Antibody mutations at the surface of a Campylobacter DUF4375 protein

The surface covered by this antibody Fv combined exposed aromatic rings near the target's N-terminus with a lysine-bearing helix near its C-terminus. The target was a DUF4375 domain-containing protein from Campylobacter. Every structure here was modelled, and every effect on binding came from a computed score rather than an experiment.

Target sequence: MTDLKIEKNFLPWIYYWIKEASDIKQQKMHWLNEDNIDGGVSSYVELMCSLFDDLNFDDFVENTVSTLGFSDELINSLHDFRDELRNYIAEDDNDDEAIIKDPNWQIVVKKAQNVIVTWNKYKQVSKNNQNLQ

Starting antibody: VH: QVQLQESGPGLVKPSETLSLTCAVSGYSISSGYYWGWIRQPPGKGLEWIGSIYHEEFTYYNPSLKSRVTISVDTSKNQFSLKLSSVTAADTAVYYCAGQHILDFTILNWGQGTLVTVSS VL: QSVLTQPPSVSAAPGQKVTISCSGSSSNIGRFSMSWYQQLPGTAPKLLIYDDDERLSGIPDRFSGSKSGTSATLGITGLQTGDEADYYCGTVDSSPEQVFGGGTKLEIK

This is the structural model for those sequences.
Amino acid sequence: MTDLKIEKNFLPWIYYWIKEASDIKQQKMHWLNEDNIDGGVSSYVELMCSLFDDLNFDDFVENTVSTLGFSDELINSLHDFRDELRNYIAEDDNDDEAIIKDPNWQIVVKKAQNVIVTWNKYKQVSKNNQNLQ
Amino acid sequence: QVQLQESGPGLVKPSETLSLTCAVSGYSISSGYYWGWIRQPPGKGLEWIGSIYHEEFTYYNPSLKSRVTISVDTSKNQFSLKLSSVTAADTAVYYCAGQHILDFTILNWGQGTLVTVSS
Amino acid sequence: QSVLTQPPSVSAAPGQKVTISCSGSSSNIGRFSMSWYQQLPGTAPKLLIYDDDERLSGIPDRFSGSKSGTSATLGITGLQTGDEADYYCGTVDSSPEQVFGGGTKLEIK
Repeated sequence: MTDLKIEKNFLPWIYYWIKEASDIKQQKMHWLNEDNIDGGVSSYVELMCSLFDDLNFDDFVENTVSTLGFSDELINSLHDFRDELRNYIAEDDNDDEAIIKDPNWQIVVKKAQNVIVTWNKYKQVSKNNQNLQ
Repeated sequence: QVQLQESGPGLVKPSETLSLTCAVSGYSISSGYYWGWIRQPPGKGLEWIGSIYHEEFTYYNPSLKSRVTISVDTSKNQFSLKLSSVTAADTAVYYCAGQHILDFTILNWGQGTLVTVSS
Repeated sequence: QSVLTQPPSVSAAPGQKVTISCSGSSSNIGRFSMSWYQQLPGTAPKLLIYDDDERLSGIPDRFSGSKSGTSATLGITGLQTGDEADYYCGTVDSSPEQVFGGGTKLEIK
């Protein structure tokens, strides 16, 4: 039986996890099941494993992004976020509520938010430039 | 400026291979798009067949994966679809498409070409 | 059957408004941004809305999109006879693949 699996560097999945890292309300919804309107279930550990183990996020940041024609602003924000995320140390990886409340995690959240801003700016510009009708 | 144009036989016999080519103009096929194929049986909805990025990264509809090959010819600025072992159920309008690298959104559609599978 | 569920048809008079729903799951609409496509009779589809609610350049503001949970809605106000078309929602599914709704035929009566 072949399981469904994520292809390396699949960009919609990379964006999804960065968006979750950027959004405390979404983390509360998915990690803590608070007001969960979309049925998603995840955790800090799932975010870390998905980005670094499943999606090869280090390789994406170091190698793949330079081949995609991204703006320097977006590339730099991705590096900053990856570095901050890698440097974060949770006291207990399984205590999602404590992680969400950790001031050091808020630094990671702000870096993720900057990626989302620069990513969406690049996407909007490139879609408008490519629109022929 | 980006234009997509399908070409290929409009009639294919059962059990044979359907082969289509999409010519890309106004944009380099090596640049940052996923290049895809979507089909629509007459009077029915849209079905994604598959997409390719850089000759290496292919994504196929699981229901068609065993019969589908998508490839790129960078020297001609074209990409192609081969669908093997066709039946009447494969009769459809076939669209080629350009999809945004970041989210798979279909930005550009070809005009479509009808392929009929019939004896 | 389609991965995303849309009503088969809706109808309204010129000048009125309609909404077209699209229902999915946590593996698609709940995770990924979605788009709306318009297919006028005898033509290829074209993109109207991306990122749930962003209009493509040149699309009038009487077209709008929204998403909540695993459901999305296309709204069209000030209906014109030229709006008569099939409308498809589309997004990524986590498998990964491009998936579409079954389409909604808008009739202007």

Numbering ran sequentially along each chain, not by an antibody scheme. Binder residues are marked heavy or light, and all others belong to the target. Each candidate was built on the reference, the best design up to that point.

Candidate 1, heavy Y27->R/Y34->F with light S26->K/P96->V, left predicted affinity about unchanged. Heavy R27 replaced packing against Q130 with a hydrogen bond, and light K26 reached G39. Light V96 gave up the proline's contact with F10, and heavy F34 lost a marginal touch, so gains and losses may have cancelled.

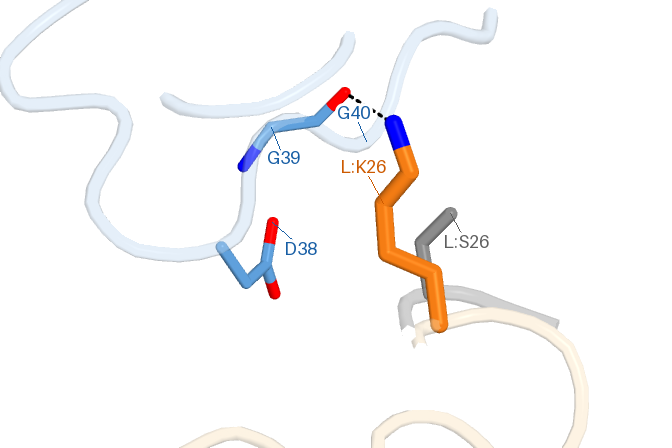
Light S26->K is shown near D38, G39 and G40, with the old side chain gray, the new one orange and target residues blue. Throughout, dashed lines are the polar contacts of just the one model drawn; only those that persist from model to model count as bonds in the text.

Candidate 2 carried heavy Y53->N/H100->D and light R31->K/S94->L. It outperformed the start in silico and became the reference. Heavy H100 had lain against K123 and K127 and hydrogen-bonded to S126, whereas the aspartate formed a salt bridge with K127. Heavy N53 let go of L68, light K31 kept Y16 but lost W13, and light L94 stayed on W13. Charge pairing was a plausible source of the gain, though it was not tested alone.

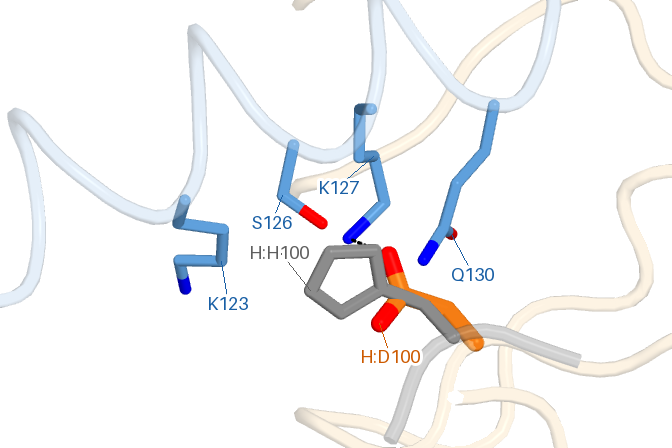
Heavy H100->D is shown with K123, S126 and K127.

Candidate 3, heavy L102->W with light L94->M, scored level with the reference and was set aside. The tryptophan kept the leucine's contacts with F70, Y122 and K123 and added L74, W119 and S126, while light M94 remained on W13. The site apparently accepted a larger side chain without clearly rewarding it.

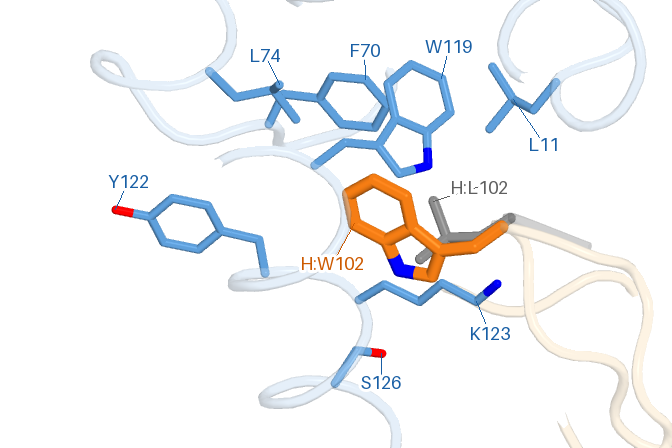
Heavy L102->W appears among F70, L74, W119 and Y122.

With candidate 4, heavy Y27->L/F104->P and light S26->A/S95->K, predicted affinity decreased sharply. Heavy F104 in CDR-H3 had rested on F10, and proline lost that contact. The other mutated positions had little or no contact before or after. Removing the ring, or constraining the loop with proline, may have caused the drop.

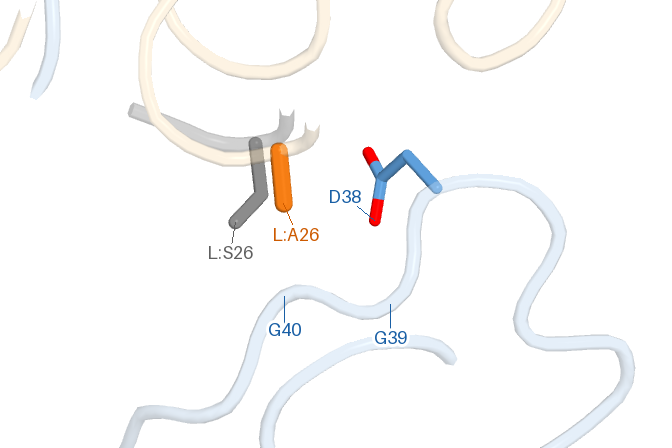
Light S26->A appears beside D38, G39 and G40.

Candidate 5 paired heavy D103->N with light P96->W and was far inferior by the score. Heavy D103 had formed a salt bridge with K127, and light P96 had touched F10. The mutant could not be placed reliably on the target, so lost charge and added bulk remained only possible explanations.

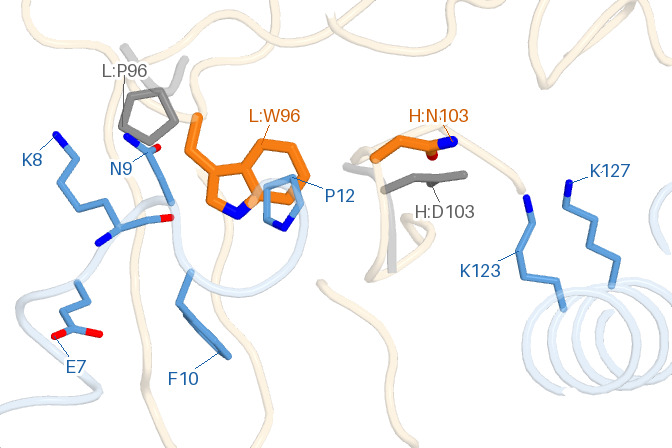
Light P96->W and heavy D103->N are shown with F10, P12, K123 and K127.

Candidate 6, heavy Y33->S/D100->T/L107->R with light L94->G, roughly tied the reference, which was retained. The antibody shifted, heavy S33 lost Q130, heavy T100 moved to Q133, and heavy R107 only grazed the helix. Light G94 made a backbone hydrogen bond to W13. Salt bridges from heavy D100 and heavy D103 to K127 disappeared, so the contacts did not readily explain the tie.

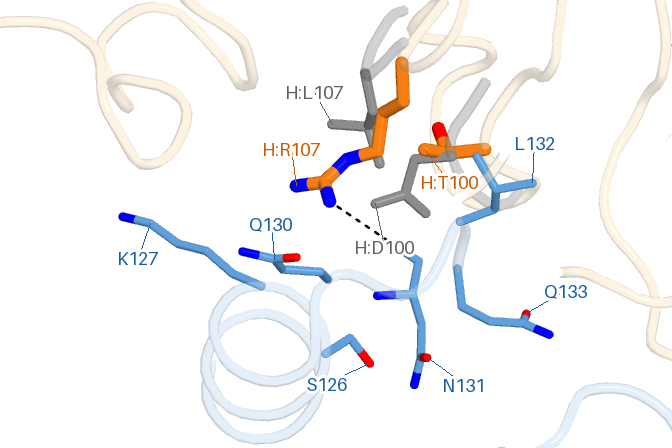
Heavy L107->R and heavy D100->T appear with K127, Q130 and Q133.

Candidate 7, light L56->P/P96->D, underperformed by a wide margin in silico. The two positions kept their respective partners, N131 and F10, although light T70 lost D38. Placing a carboxylate against a nonpolar ring could have been costly, as could a proline in CDR-L2.

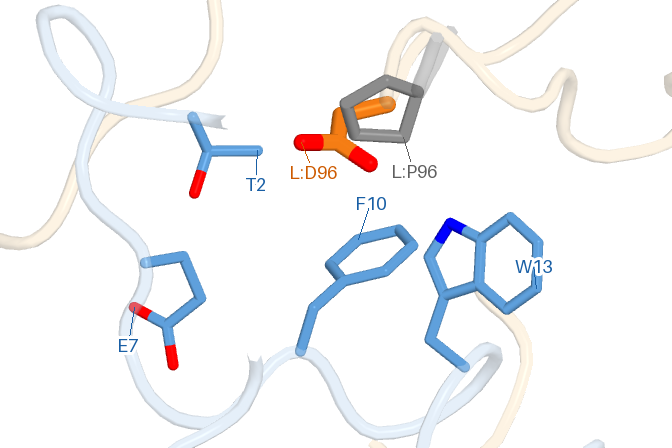
Light P96->D is shown with E7, F10 and W13.

Candidate 8 combined heavy Y33->F/L102->I/D103->V with light F32->Y, and predicted affinity decreased greatly. In a shifted pose, heavy V103 lost the salt bridge to K127, and heavy I102 exchanged F70 and Y122 for Y15 and W119. Heavy F33 moved from Q130 to Q124. A new hydrogen bond from light Y32 to W13 apparently could not offset the disturbance of CDR-H3.

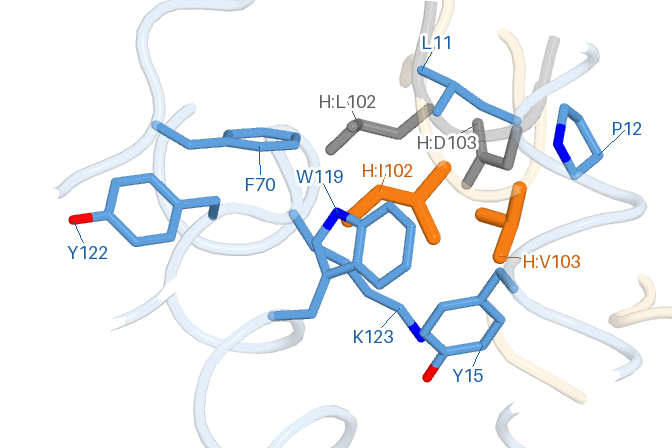
Heavy L102->I and heavy D103->V appear with Y15, F70, W119 and K123.

Candidate 9, heavy L107->D with light Q98->V, was superior by the score and became the reference. Heavy L107 had leaned on K127 and Q130, and the aspartate instead formed a salt bridge with K127. Light position 98 made no lasting contact in either form, though nearby light P96 gained I6. Another acid facing the lysine probably helped, but an indirect contribution from the valine could not be excluded.

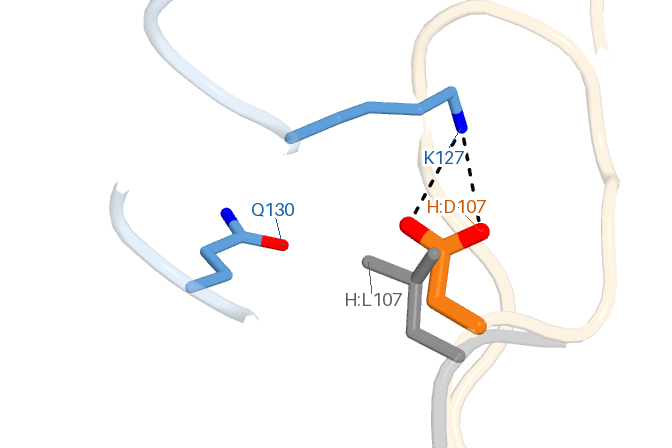
Heavy L107->D is shown beside K127 and Q130.

Candidate 10, heavy F57->M/D103->N, strongly underperformed this new reference in silico. Heavy M57 lost the ring's packing against K5 and E7. Heavy N103, similar in shape to aspartate but neutral, lost the salt bridges that had now reached both K123 and K127. Either loss could have mattered.

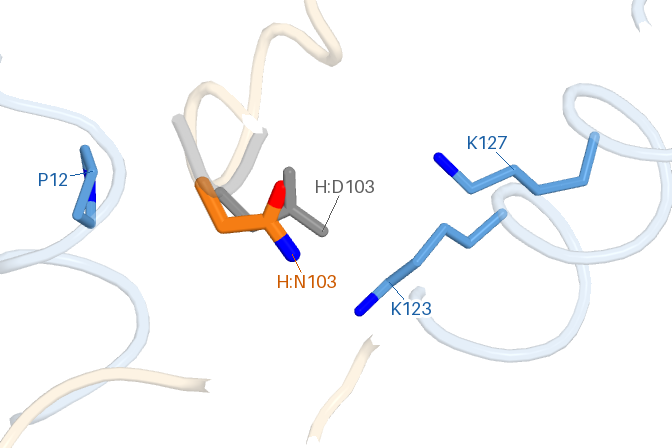
Heavy D103->N appears with P12, K123 and K127.

For candidate 11, heavy L102->I with light E54->Y, predicted affinity decreased. Light Y54 gained packing and a hydrogen bond at Q124, but heavy I102 lost F70, and light Y50 lost K123. Isoleucine branches closer to the backbone than leucine, which may have fitted the aromatic cluster less well.

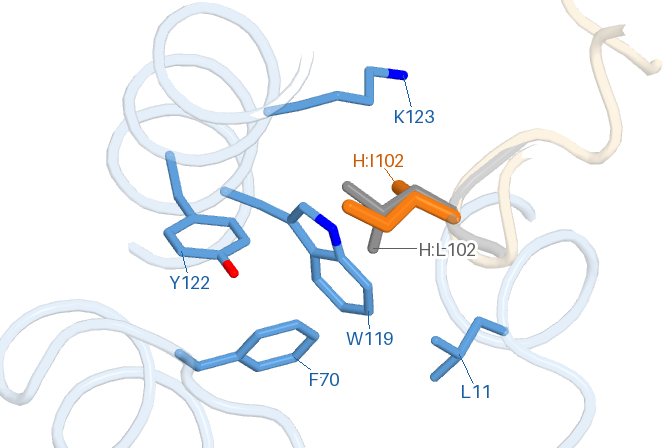
Heavy L102->I is shown among F70, W119, Y122 and K123.

Candidate 12, heavy F57->H/I101->V/D103->R with light S57->H, was inferior by the score. Heavy R103 still lay against K123, but a positive side chain could not replace the aspartate's salt bridges. The pose moved, heavy D107 lost its bridge too, heavy H57 left K5 and E7, and light H57 lost backbone hydrogen bonds to N128 and N131. Heavy V101 added F70, seemingly too little to compensate.

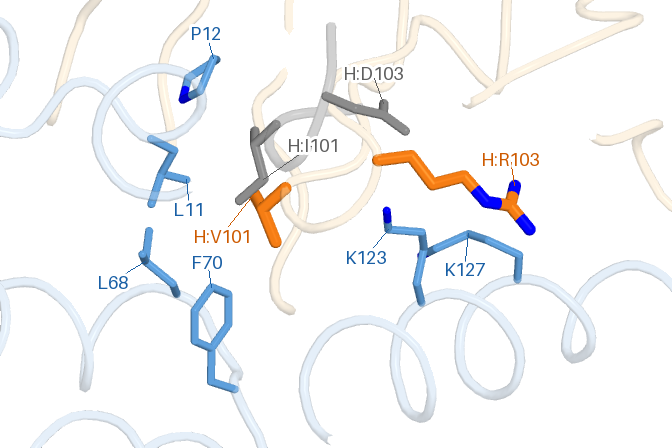
Heavy D103->R and heavy I101->V appear with L11, F70, K123 and K127.

Candidate 13 introduced heavy F104->W and light L94->S. Predicted affinity increased, and both mutations were carried forward. The larger heavy W104 covered P12 as well as F10, while the restored light S94 settled against W13, which the leucine had by then only brushed. Heavy T58 also gained a backbone hydrogen bond with K5. Fuller coverage of this ring-rich patch was a likely explanation, with neither mutation isolated.

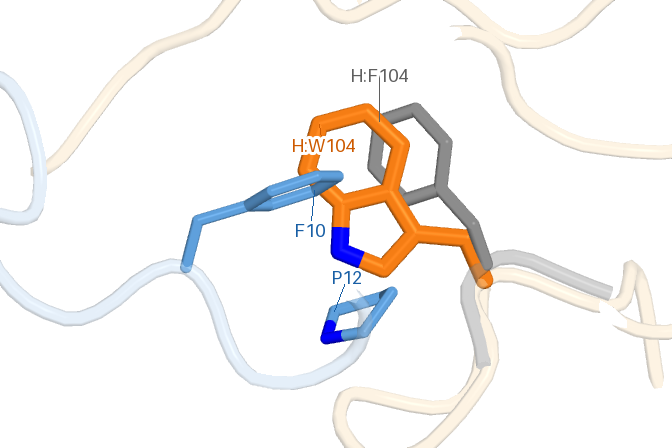
Heavy F104->W is shown beside F10 and P12.

Candidate 14, heavy E56->Q/L102->V/D107->S with light L56->N, proved far inferior by the score. The shorter heavy V102 lost Y122, heavy S107 gave up the salt bridge to K127, and heavy Q56 lost a faint contact with K5. These losses presumably outweighed a new hydrogen bond from light N56 to N131.

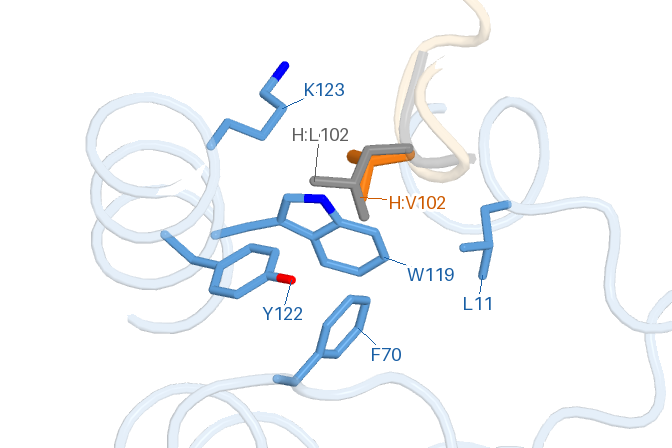
Heavy L102->V appears among F70, W119, Y122 and K123.

Candidate 15, heavy Y59->K with light S57->E, performed about equally in silico and was not kept. Heavy K59 lost the tyrosine's packing and hydrogen bond at E7, while light E57 traded contact with L132 for a backbone hydrogen bond to N131. Heavy F57 also lost K5 and I6, suggesting some tolerance around CDR-H2.

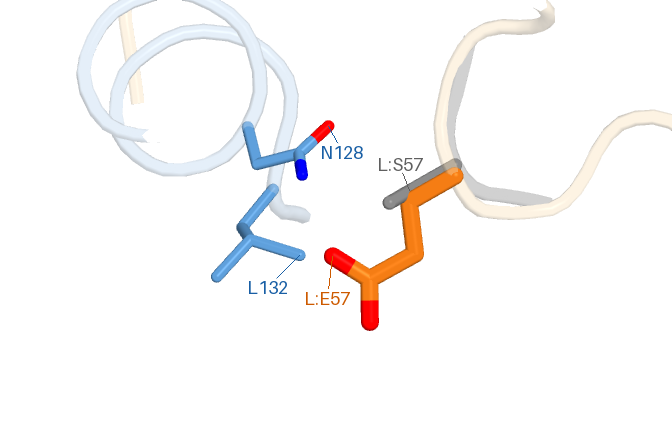
Light S57->E is shown with N128 and L132.

The best design overall was candidate 13, far superior to the start by the score and with a confidently predicted interface. It carried heavy Y53->N/H100->D/F104->W/L107->D and light R31->K/Q98->V.

Final antibody: VH: QVQLQESGPGLVKPSETLSLTCAVSGYSISSGYYWGWIRQPPGKGLEWIGSINHEEFTYYNPSLKSRVTISVDTSKNQFSLKLSSVTAADTAVYYCAGQDILDWTIDNWGQGTLVTVSS VL: QSVLTQPPSVSAAPGQKVTISCSGSSSNIGKFSMSWYQQLPGTAPKLLIYDDDERLSGIPDRFSGSKSGTSATLGITGLQTGDEADYYCGTVDSSPEVVFGGGTKLEIK

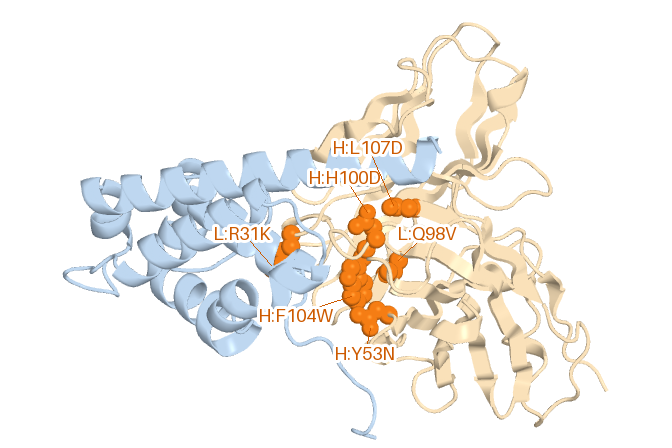
The final complex is shown with the target pale blue, the binder pale orange and side chains that differ from the start as orange spheres.

So what did this target want from a binder? The predictions favored a CDR-H3 that offered both acids and nonpolar side chains. Aspartates at heavy 100, 103 and 107, joined by light D51, met the lysine pair K123 and K127. Leucine at heavy 102 fitted among F70, W119 and Y122, where tryptophan was also tolerated. Tryptophan at heavy 104, together with light F32, light V92 and light P96, covered the patch formed by F10, P12 and W13.

The predictions disfavored candidates that removed the acid at heavy 103, put isoleucine or valine at heavy 102, or placed proline at heavy 104. The same held for those replacing heavy F57 or light L56, or putting aspartate or tryptophan at light 96. Because mutations always came in groups, the recurring patterns at heavy 102 and 103 were the best supported of these warnings.